Client: The target is the transcriptional repressor SmtB from Pseudomonadota.

Target sequence: MAAHELTDDRVVELAEMFRLMGDPSRLKIIVACLNAPMCVSDIAAKYGMSQPLVSHHLRLLRAARVLRAERRGKQVFYEAADDHVKRVIGDMTEHVCEQPVPEVIDIEDAPRR

Starting minibinder: SPGEPGAEEARELYLAADELLKLLEAGESAEAMKRVVRRESEGASEAAMEFFDDIEENIEQFETGKLSRADFRELLEQIRKEFREFWERLRAR

Modelled complex:
């Protein structure tokens, strides 16, 4: 969807996606699902969370189209809904993990008194 | 949006989770908790019913000992918090 085509309803929908992703527990789950498809039990074990709590987070993320679910045999696996989600979260994760270059932050042209 | 609860349904999910927490802390039966879910889910949309169906399954897991009291309390507290916040955002629109 091109940016010039966003309706007010679509802007609200996008804002809700970012709010859901902004929870630290849900963000951990999203990042795990970017690296490989994950089932509830693997996520629960990885982060020390109960399976029902993980399932609750996954339902919210699926409803918001951040993740998608795919049944593989007896288990359901979750992964990024599409390449757009992968790129956004992947790029922001890389940004956060880069070691900043040491520097002094100058406020250019700021009045001094 | 299709696939997500509206403001009234978010309020219903919040109130259901709050009442379930009170029943859990009071040591009430799983059957009492299931009655709350059935009452609060009456007429709910498909999106809201998915959450109510999950909660009913969680009550059964608690009843059979597959879900500890502490874990069930944490789940209900999270549901209550999230649907209260969702309802508040929708109401402010």
């Amino acid at each position: 969807m091109a940016a010039h085509e966003l309706t007010d309803d679509r802007v609200v929908e996008l804002a809700e996606m970012f709010r859901l992703m902004g929870d630290p527990s849900r963000l951990k789950i999203i990042v795990a699902c970017l690296n490989a498809p994950m089932c509830v039990s693997d996520i629960a074990a990885k982060y020390g969370m109960s399976q029902p709590l993980v399932s609750h987070h996954l339902r919210l993320l699926r409803a918001a189209r951040v993740l998608r679910a795919e049944r593989r045999g007896k288990q359901v696996f979750y992964e990024a809904a599409d390449d757009h989600v992968k790129r956004v979260i992947g790029d922001m994760t890389e940004h956060v993990c880069e070691q900043p270059v040491p520097e002094v932050i100058d406020i250019e042209d700021a009045p001094r008194r | 949006s299709p696939g997500e609860p509206g403001a009234e349904e978010a309020r219903e999910l919040y109130l259901a989770a709050d009442e379930l927490l009170k029943l859990l802390e009071a040591g009430e039966s799983a059957e009492a908790m299931k009655r709350v879910v059935r009452r609060e889910s009456e007429g709910a949309s498909e999106a809201a019913m998915e959450f109510f169906d999950d909660i009913e399954e969680n009550i059964e897991q608690f009843e059979t000992g597959k879900l500890s009291r502490a874990d069930f309390r944490e789940l209900l507290e999270q549901i209550r918090k999230e649907f209260r916040e969702f309802w508040e955002r929708l109401r402010a629109r």

Consultant: Every structure and effect on binding here is a prediction model's presumably reasonable guess, not a measurement.

Client: What does R89F do in the binder's helix 4?

Consultant: It ranks better than the start and becomes the working design. The arginine forms a salt bridge with target E16, but also sits near the positive charge of target R19. Phenylalanine instead lies against V12, A15 and E16 on that target helix. Nonpolar contact and relief from repulsion probably outweigh the lost bridge. Elsewhere, binder E4 moves up to target E16, A63 and A64, and binder E50 loses its bridge to target R59.

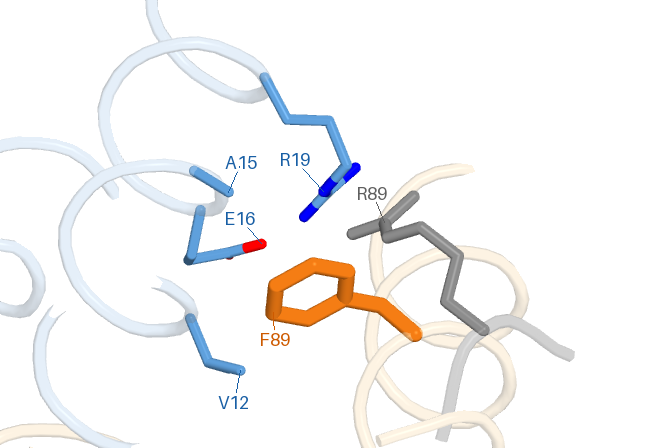
R89F beside target V12, A15, E16 and R19, with the old side chain gray, the new one orange and target residues blue. Each close-up shows one of several predicted models, with close polar atoms joined by dashes; the text follows the consensus of the predictions, so the two can differ.

Client: And D54A, in helix 3?

Consultant: This mutant ranks better, so the working design is now D54A/R89F. Aspartate rests against target R59 and pairs with its charge, while alanine keeps only the contact. An exposed salt bridge may be worth little here, and alanine suits a helix better than aspartate does.

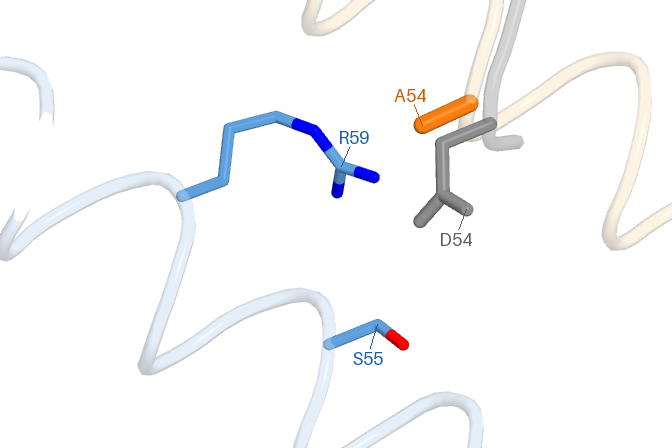
D54A with target S55 and R59.

Client: How does F83Q in helix 4 fare?

Consultant: It ranks far worse, and F83 stays. The ring only grazes target H56 and L60, and glutamine makes no lasting target contact. Binder S1 and E4 also lose touch with target A63. So light a direct contact hardly explains the drop; the ring may support the binder's own core.

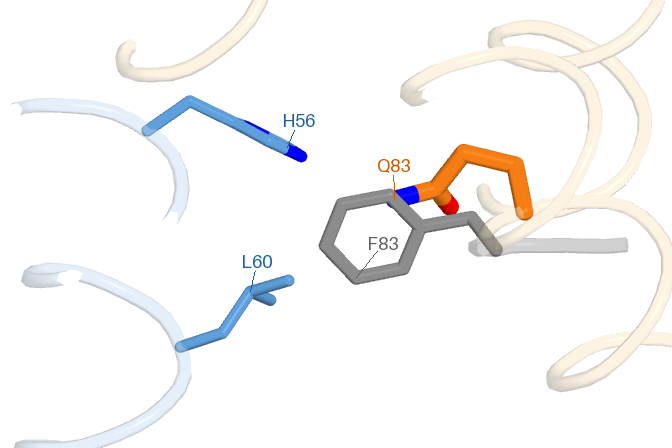
F83Q with target H56 and L60.

Client: What about F51V in helix 3?

Consultant: That ranks worse and is set aside. Phenylalanine spans target R59, L60 and A63, whereas valine just reaches R59. Binder E82 gains a salt bridge to target R19, but apparently that cannot make up for uncovering the patch beneath the ring.

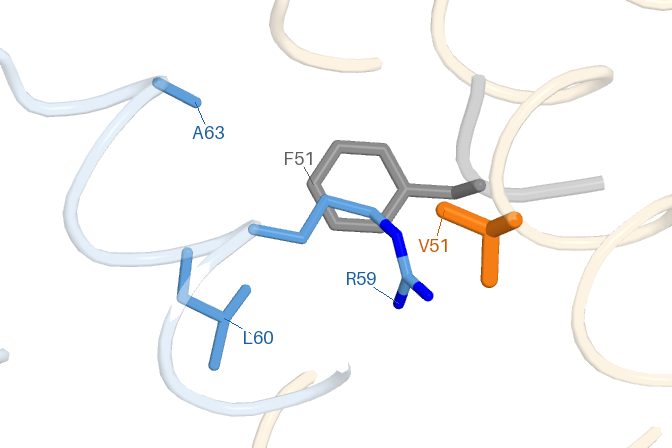
F51V with target R59, L60 and A63.

Client: Back at position 54, what comes of A54G?

Consultant: Glycine ranks worse, so alanine remains. Without the methyl group, contact with target R59 fades, and binder D71 and E74 come away from target S50 and L53, though binder E57 gains a bridge to R59. Glycine probably also loosens helix 3. Of the residues tried here, alanine seems to combine contact and helix stability best.

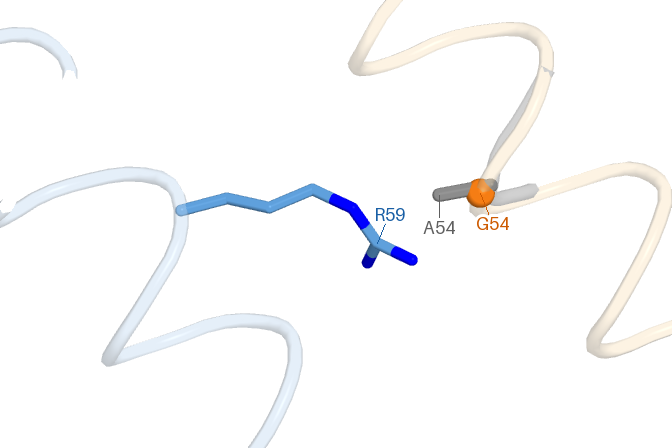
A54G with target R59.

Client: What happens with E4K, in the binder's N-terminal loop?

Consultant: It ranks about the same, and the working design keeps E4. Glutamate touches target A63 and A64 but lies near the like charge of target E16. Lysine removes that repulsion and retains A63, while binder S1 loses its hydrogen bond to the A63 backbone. These changes may cancel, or simply matter little.

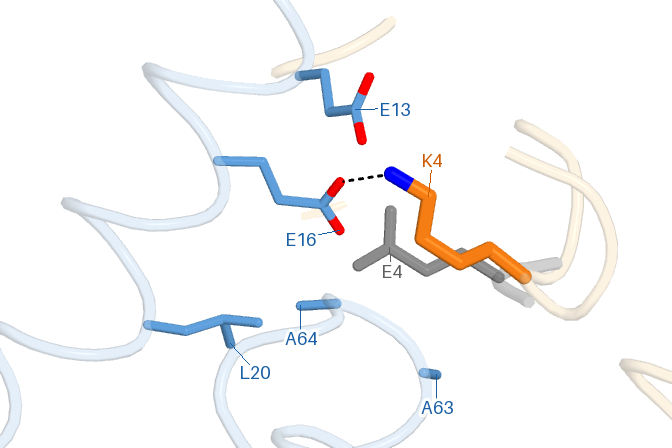
E4K with target E13, E16, L20, A63 and A64.

Client: And S1E, at the tip of that loop?

Consultant: The ranking is essentially unchanged, so S1 stays. Serine touches target E13 and hydrogen-bonds to the backbone of target A63. Glutamate trades those for a salt bridge with target R62, and binder F83 settles against target L60. A chain end is often mobile, which could make either arrangement of little value.

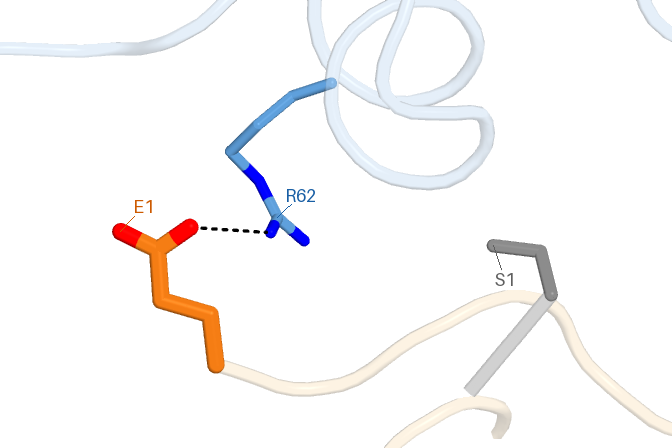
S1E with target R62, the old binder overlaid on the new pose.

Client: What does I79R do in helix 4?

Consultant: It ranks far worse and is not kept. Both side chains contact target H56. Binder E74 and K81 gain polar links to target S50 and D23, while the N-terminal loop lets go of target A63 and A64. The retained H56 contact doesn't explain the result, but a long, charged side chain may be costly in a sheltered spot suited to isoleucine.

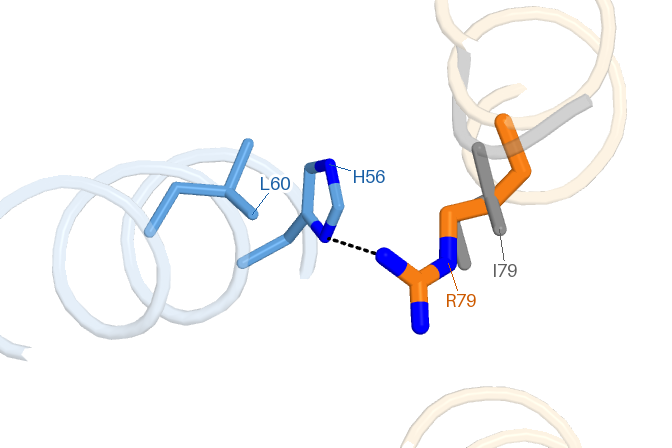
I79R with target H56 and L60.

Client: How about L75I, a helical turn away?

Consultant: This one ranks far worse, leaving L75 in place. Either isomer meets target P52, L53 and H56, so those partners alone give no explanation. Nearby, binder Q78 shifts from target L53 toward R26 and H56. Isoleucine branches closer to the backbone, and I suspect that shape changes how the helix sits on the target.

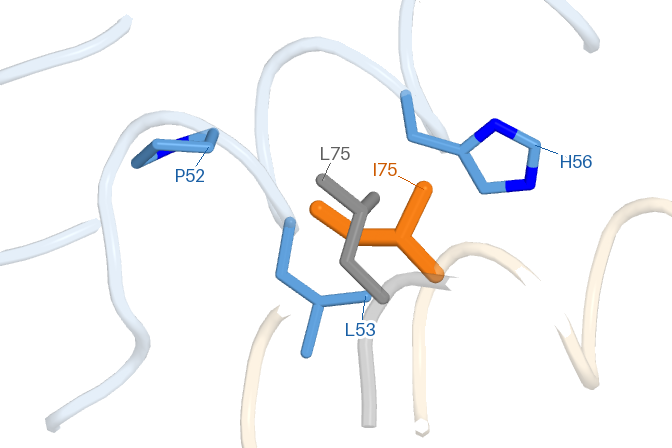
L75I with target P52, L53 and H56.

Client: Where does E50N in helix 3 land?

Consultant: It ranks about level with the working design and is not adopted. E50 now forms a salt bridge with target R62, while asparagine only brushes target R59. That bridge appears dispensable.

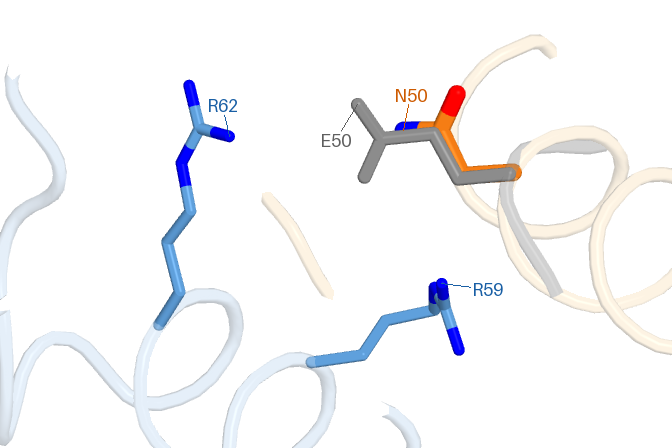
E50N with target R59 and R62.

Client: And E50D, which keeps the charge?

Consultant: Again the mutant ranks about the same, so E50 stays. The shorter acid pairs with target R59 in place of R62. Together with the asparagine result, this suggests that neither the partner nor the charge matters much here.

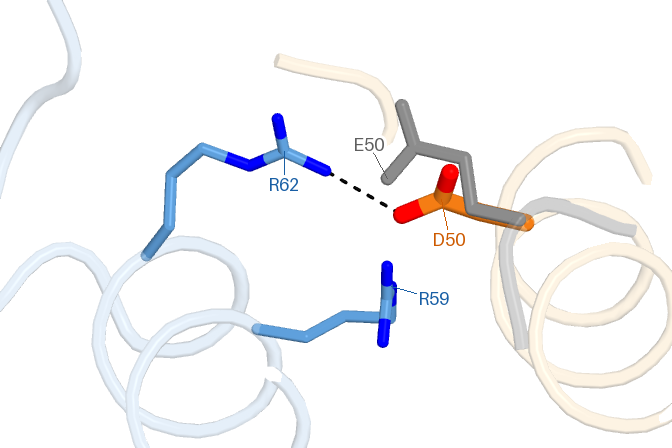
E50D with target R59 and R62.

Client: What is the effect of F86M in helix 4?

Consultant: Methionine ranks better and joins the working design. Phenylalanine presses against target E16, whereas methionine lightly touches target E16, R19 and L60, and binder F83 now rests on L60. A flexible chain may fit this charged neighborhood more easily than a rigid ring, letting nearby residues settle.

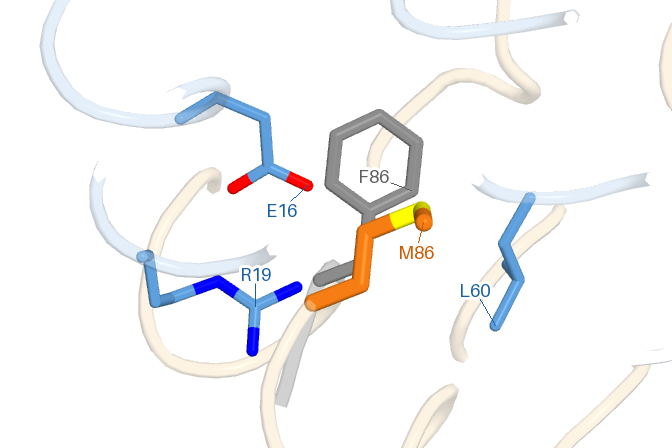
F86M with target E16, R19 and L60.

Client: Returning to the loop, what about E4R?

Consultant: There is no real change in rank, and E4 is retained. Arginine gives up target A63 and A64 to lie against target E16, removing the like-charge pairing. Since neither lysine nor arginine helps, that repulsion is probably minor.

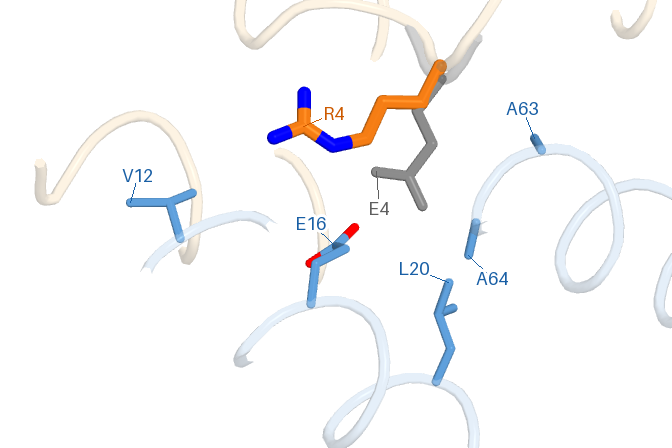
E4R with target V12, E16, L20, A63 and A64.

Client: How does F89E compare?

Consultant: It ranks far worse, so F89 stays. The ring covers target V12, A15, E16 and R19. The mutant cannot be placed reliably on the target, so its contacts are unknown. Plausibly, it suffers from losing the nonpolar cover and bringing an acid toward E16.

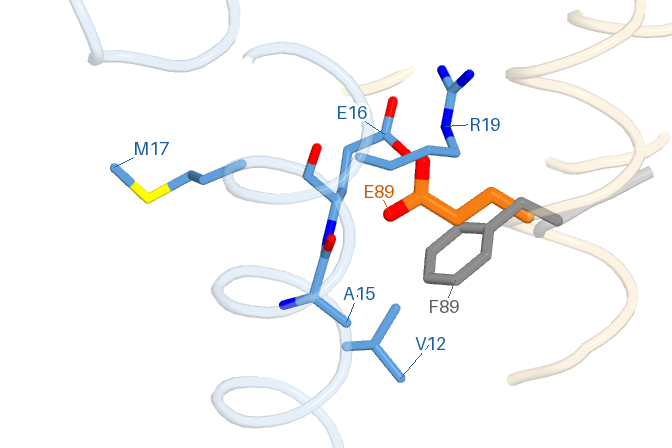
F89E with target V12, A15, E16, M17 and R19, the mutant overlaid on the earlier design's pose.

Client: What about F51D?

Consultant: Aspartate ranks worse, and the working design keeps F51. It forms a salt bridge with target R59, but gives up the ring's contact with R59 and L60. As with valine, the likely problem is too little hydrophobic surface, and a complementary charge does not replace it.

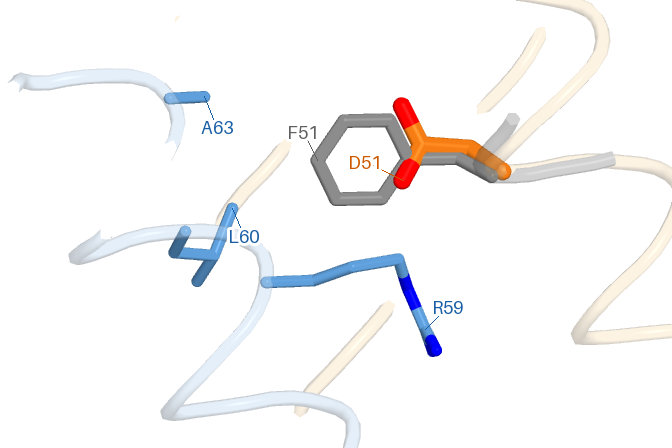
F51D with target R59, L60 and A63.

Client: And M86K?

Consultant: The mutation ranks better and is carried forward. Methionine's faint contacts give way to a salt bridge with target E16, although lysine also lies near the positive target R19. It seems to keep methionine's flexibility while adding a useful charge. Binder E82 and E85 both pair with R19 in this mutant, which may soften the repulsion.

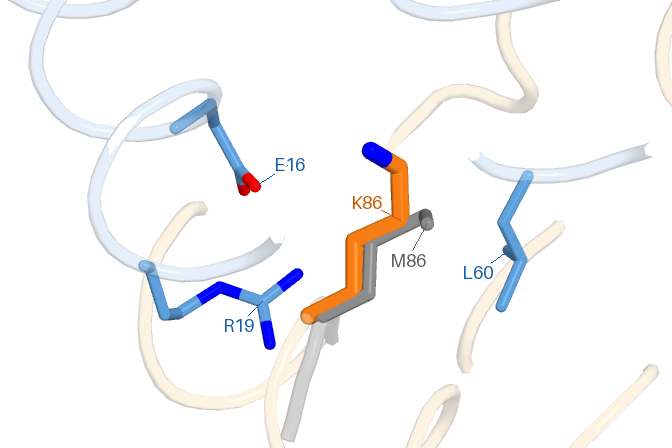
M86K with target E16, R19 and L60.

Client: What does Q78S do in helix 4?

Consultant: The two rank about equally, so Q78 remains. Glutamine leans on target L53, while serine only skims target L53, H56 and H57. The longer side chain's contact apparently adds little.

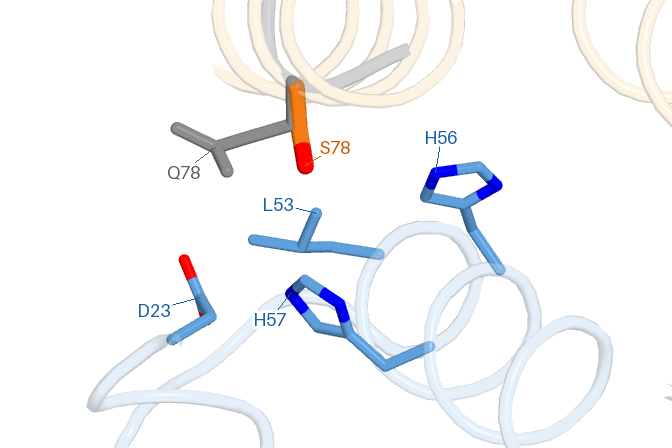
Q78S with target D23, L53, H56 and H57.

Client: How does F89D fare?

Consultant: It ranks worse and is dropped. The ring's contacts with target A15, E16 and R19 are replaced by a negative charge near E16, and binder A54 loses target R59. Arginine, glutamate and aspartate all trail phenylalanine here, which suggests a preference for a large nonpolar side chain over either charge.

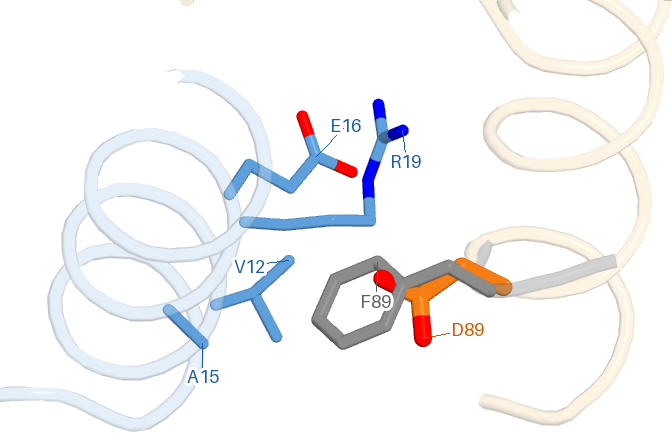
F89D with target V12, A15, E16 and R19.

Client: Which design comes out best overall?

Consultant: D54A/F86K/R89F, with the lysine reached by way of methionine. It ranks far better than the start, and its interface is predicted with confidence.

Its sequence is: SPGEPGAEEARELYLAADELLKLLEAGESAEAMKRVVRRESEGASEAAMEFFDAIEENIEQFETGKLSRADFRELLEQIRKEFREKWEFLRAR

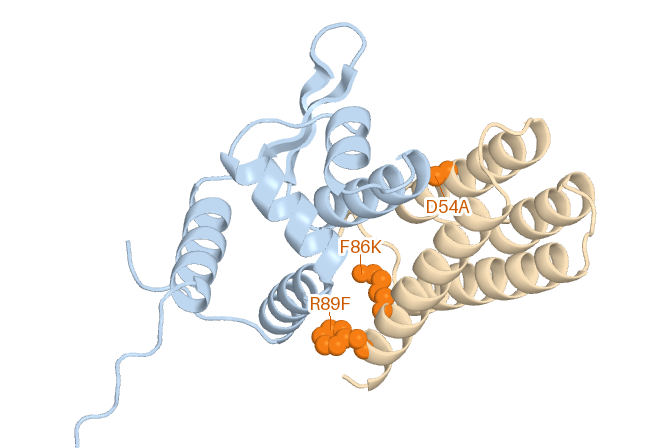
The whole final complex, with the target pale blue, the binder pale orange and the side chains of D54A/F86K/R89F as orange spheres.

Client: So what does this target want from a binder?

Consultant: The predictions favor well-fitted hydrophobic side chains along binder helix 4: leucine at 75 against target P52, L53 and H56, isoleucine at 79 against H56, phenylalanine at 83 by L60, and phenylalanine at 89 over A15, E16 and R19. On binder helix 3, they favor an aromatic ring at 51 across target R59 and L60, with alanine at 54 beside R59.

Charge appears useful at binder 86, where lysine reaches target E16. Binder E82, E85 and R93 also form modelled salt bridges, though no mutant tests them. Binder positions 1, 4, 50 and 78 tolerate the mutations tried.

For predicted binding, avoid charges at binder 79 and 89, small or polar replacements for the rings at 51 and 83, glycine at 54, and even isoleucine at 75. Although the target offers many charged partners, a salt bridge is not expected to repay the loss of a well-placed ring at 51 or 89.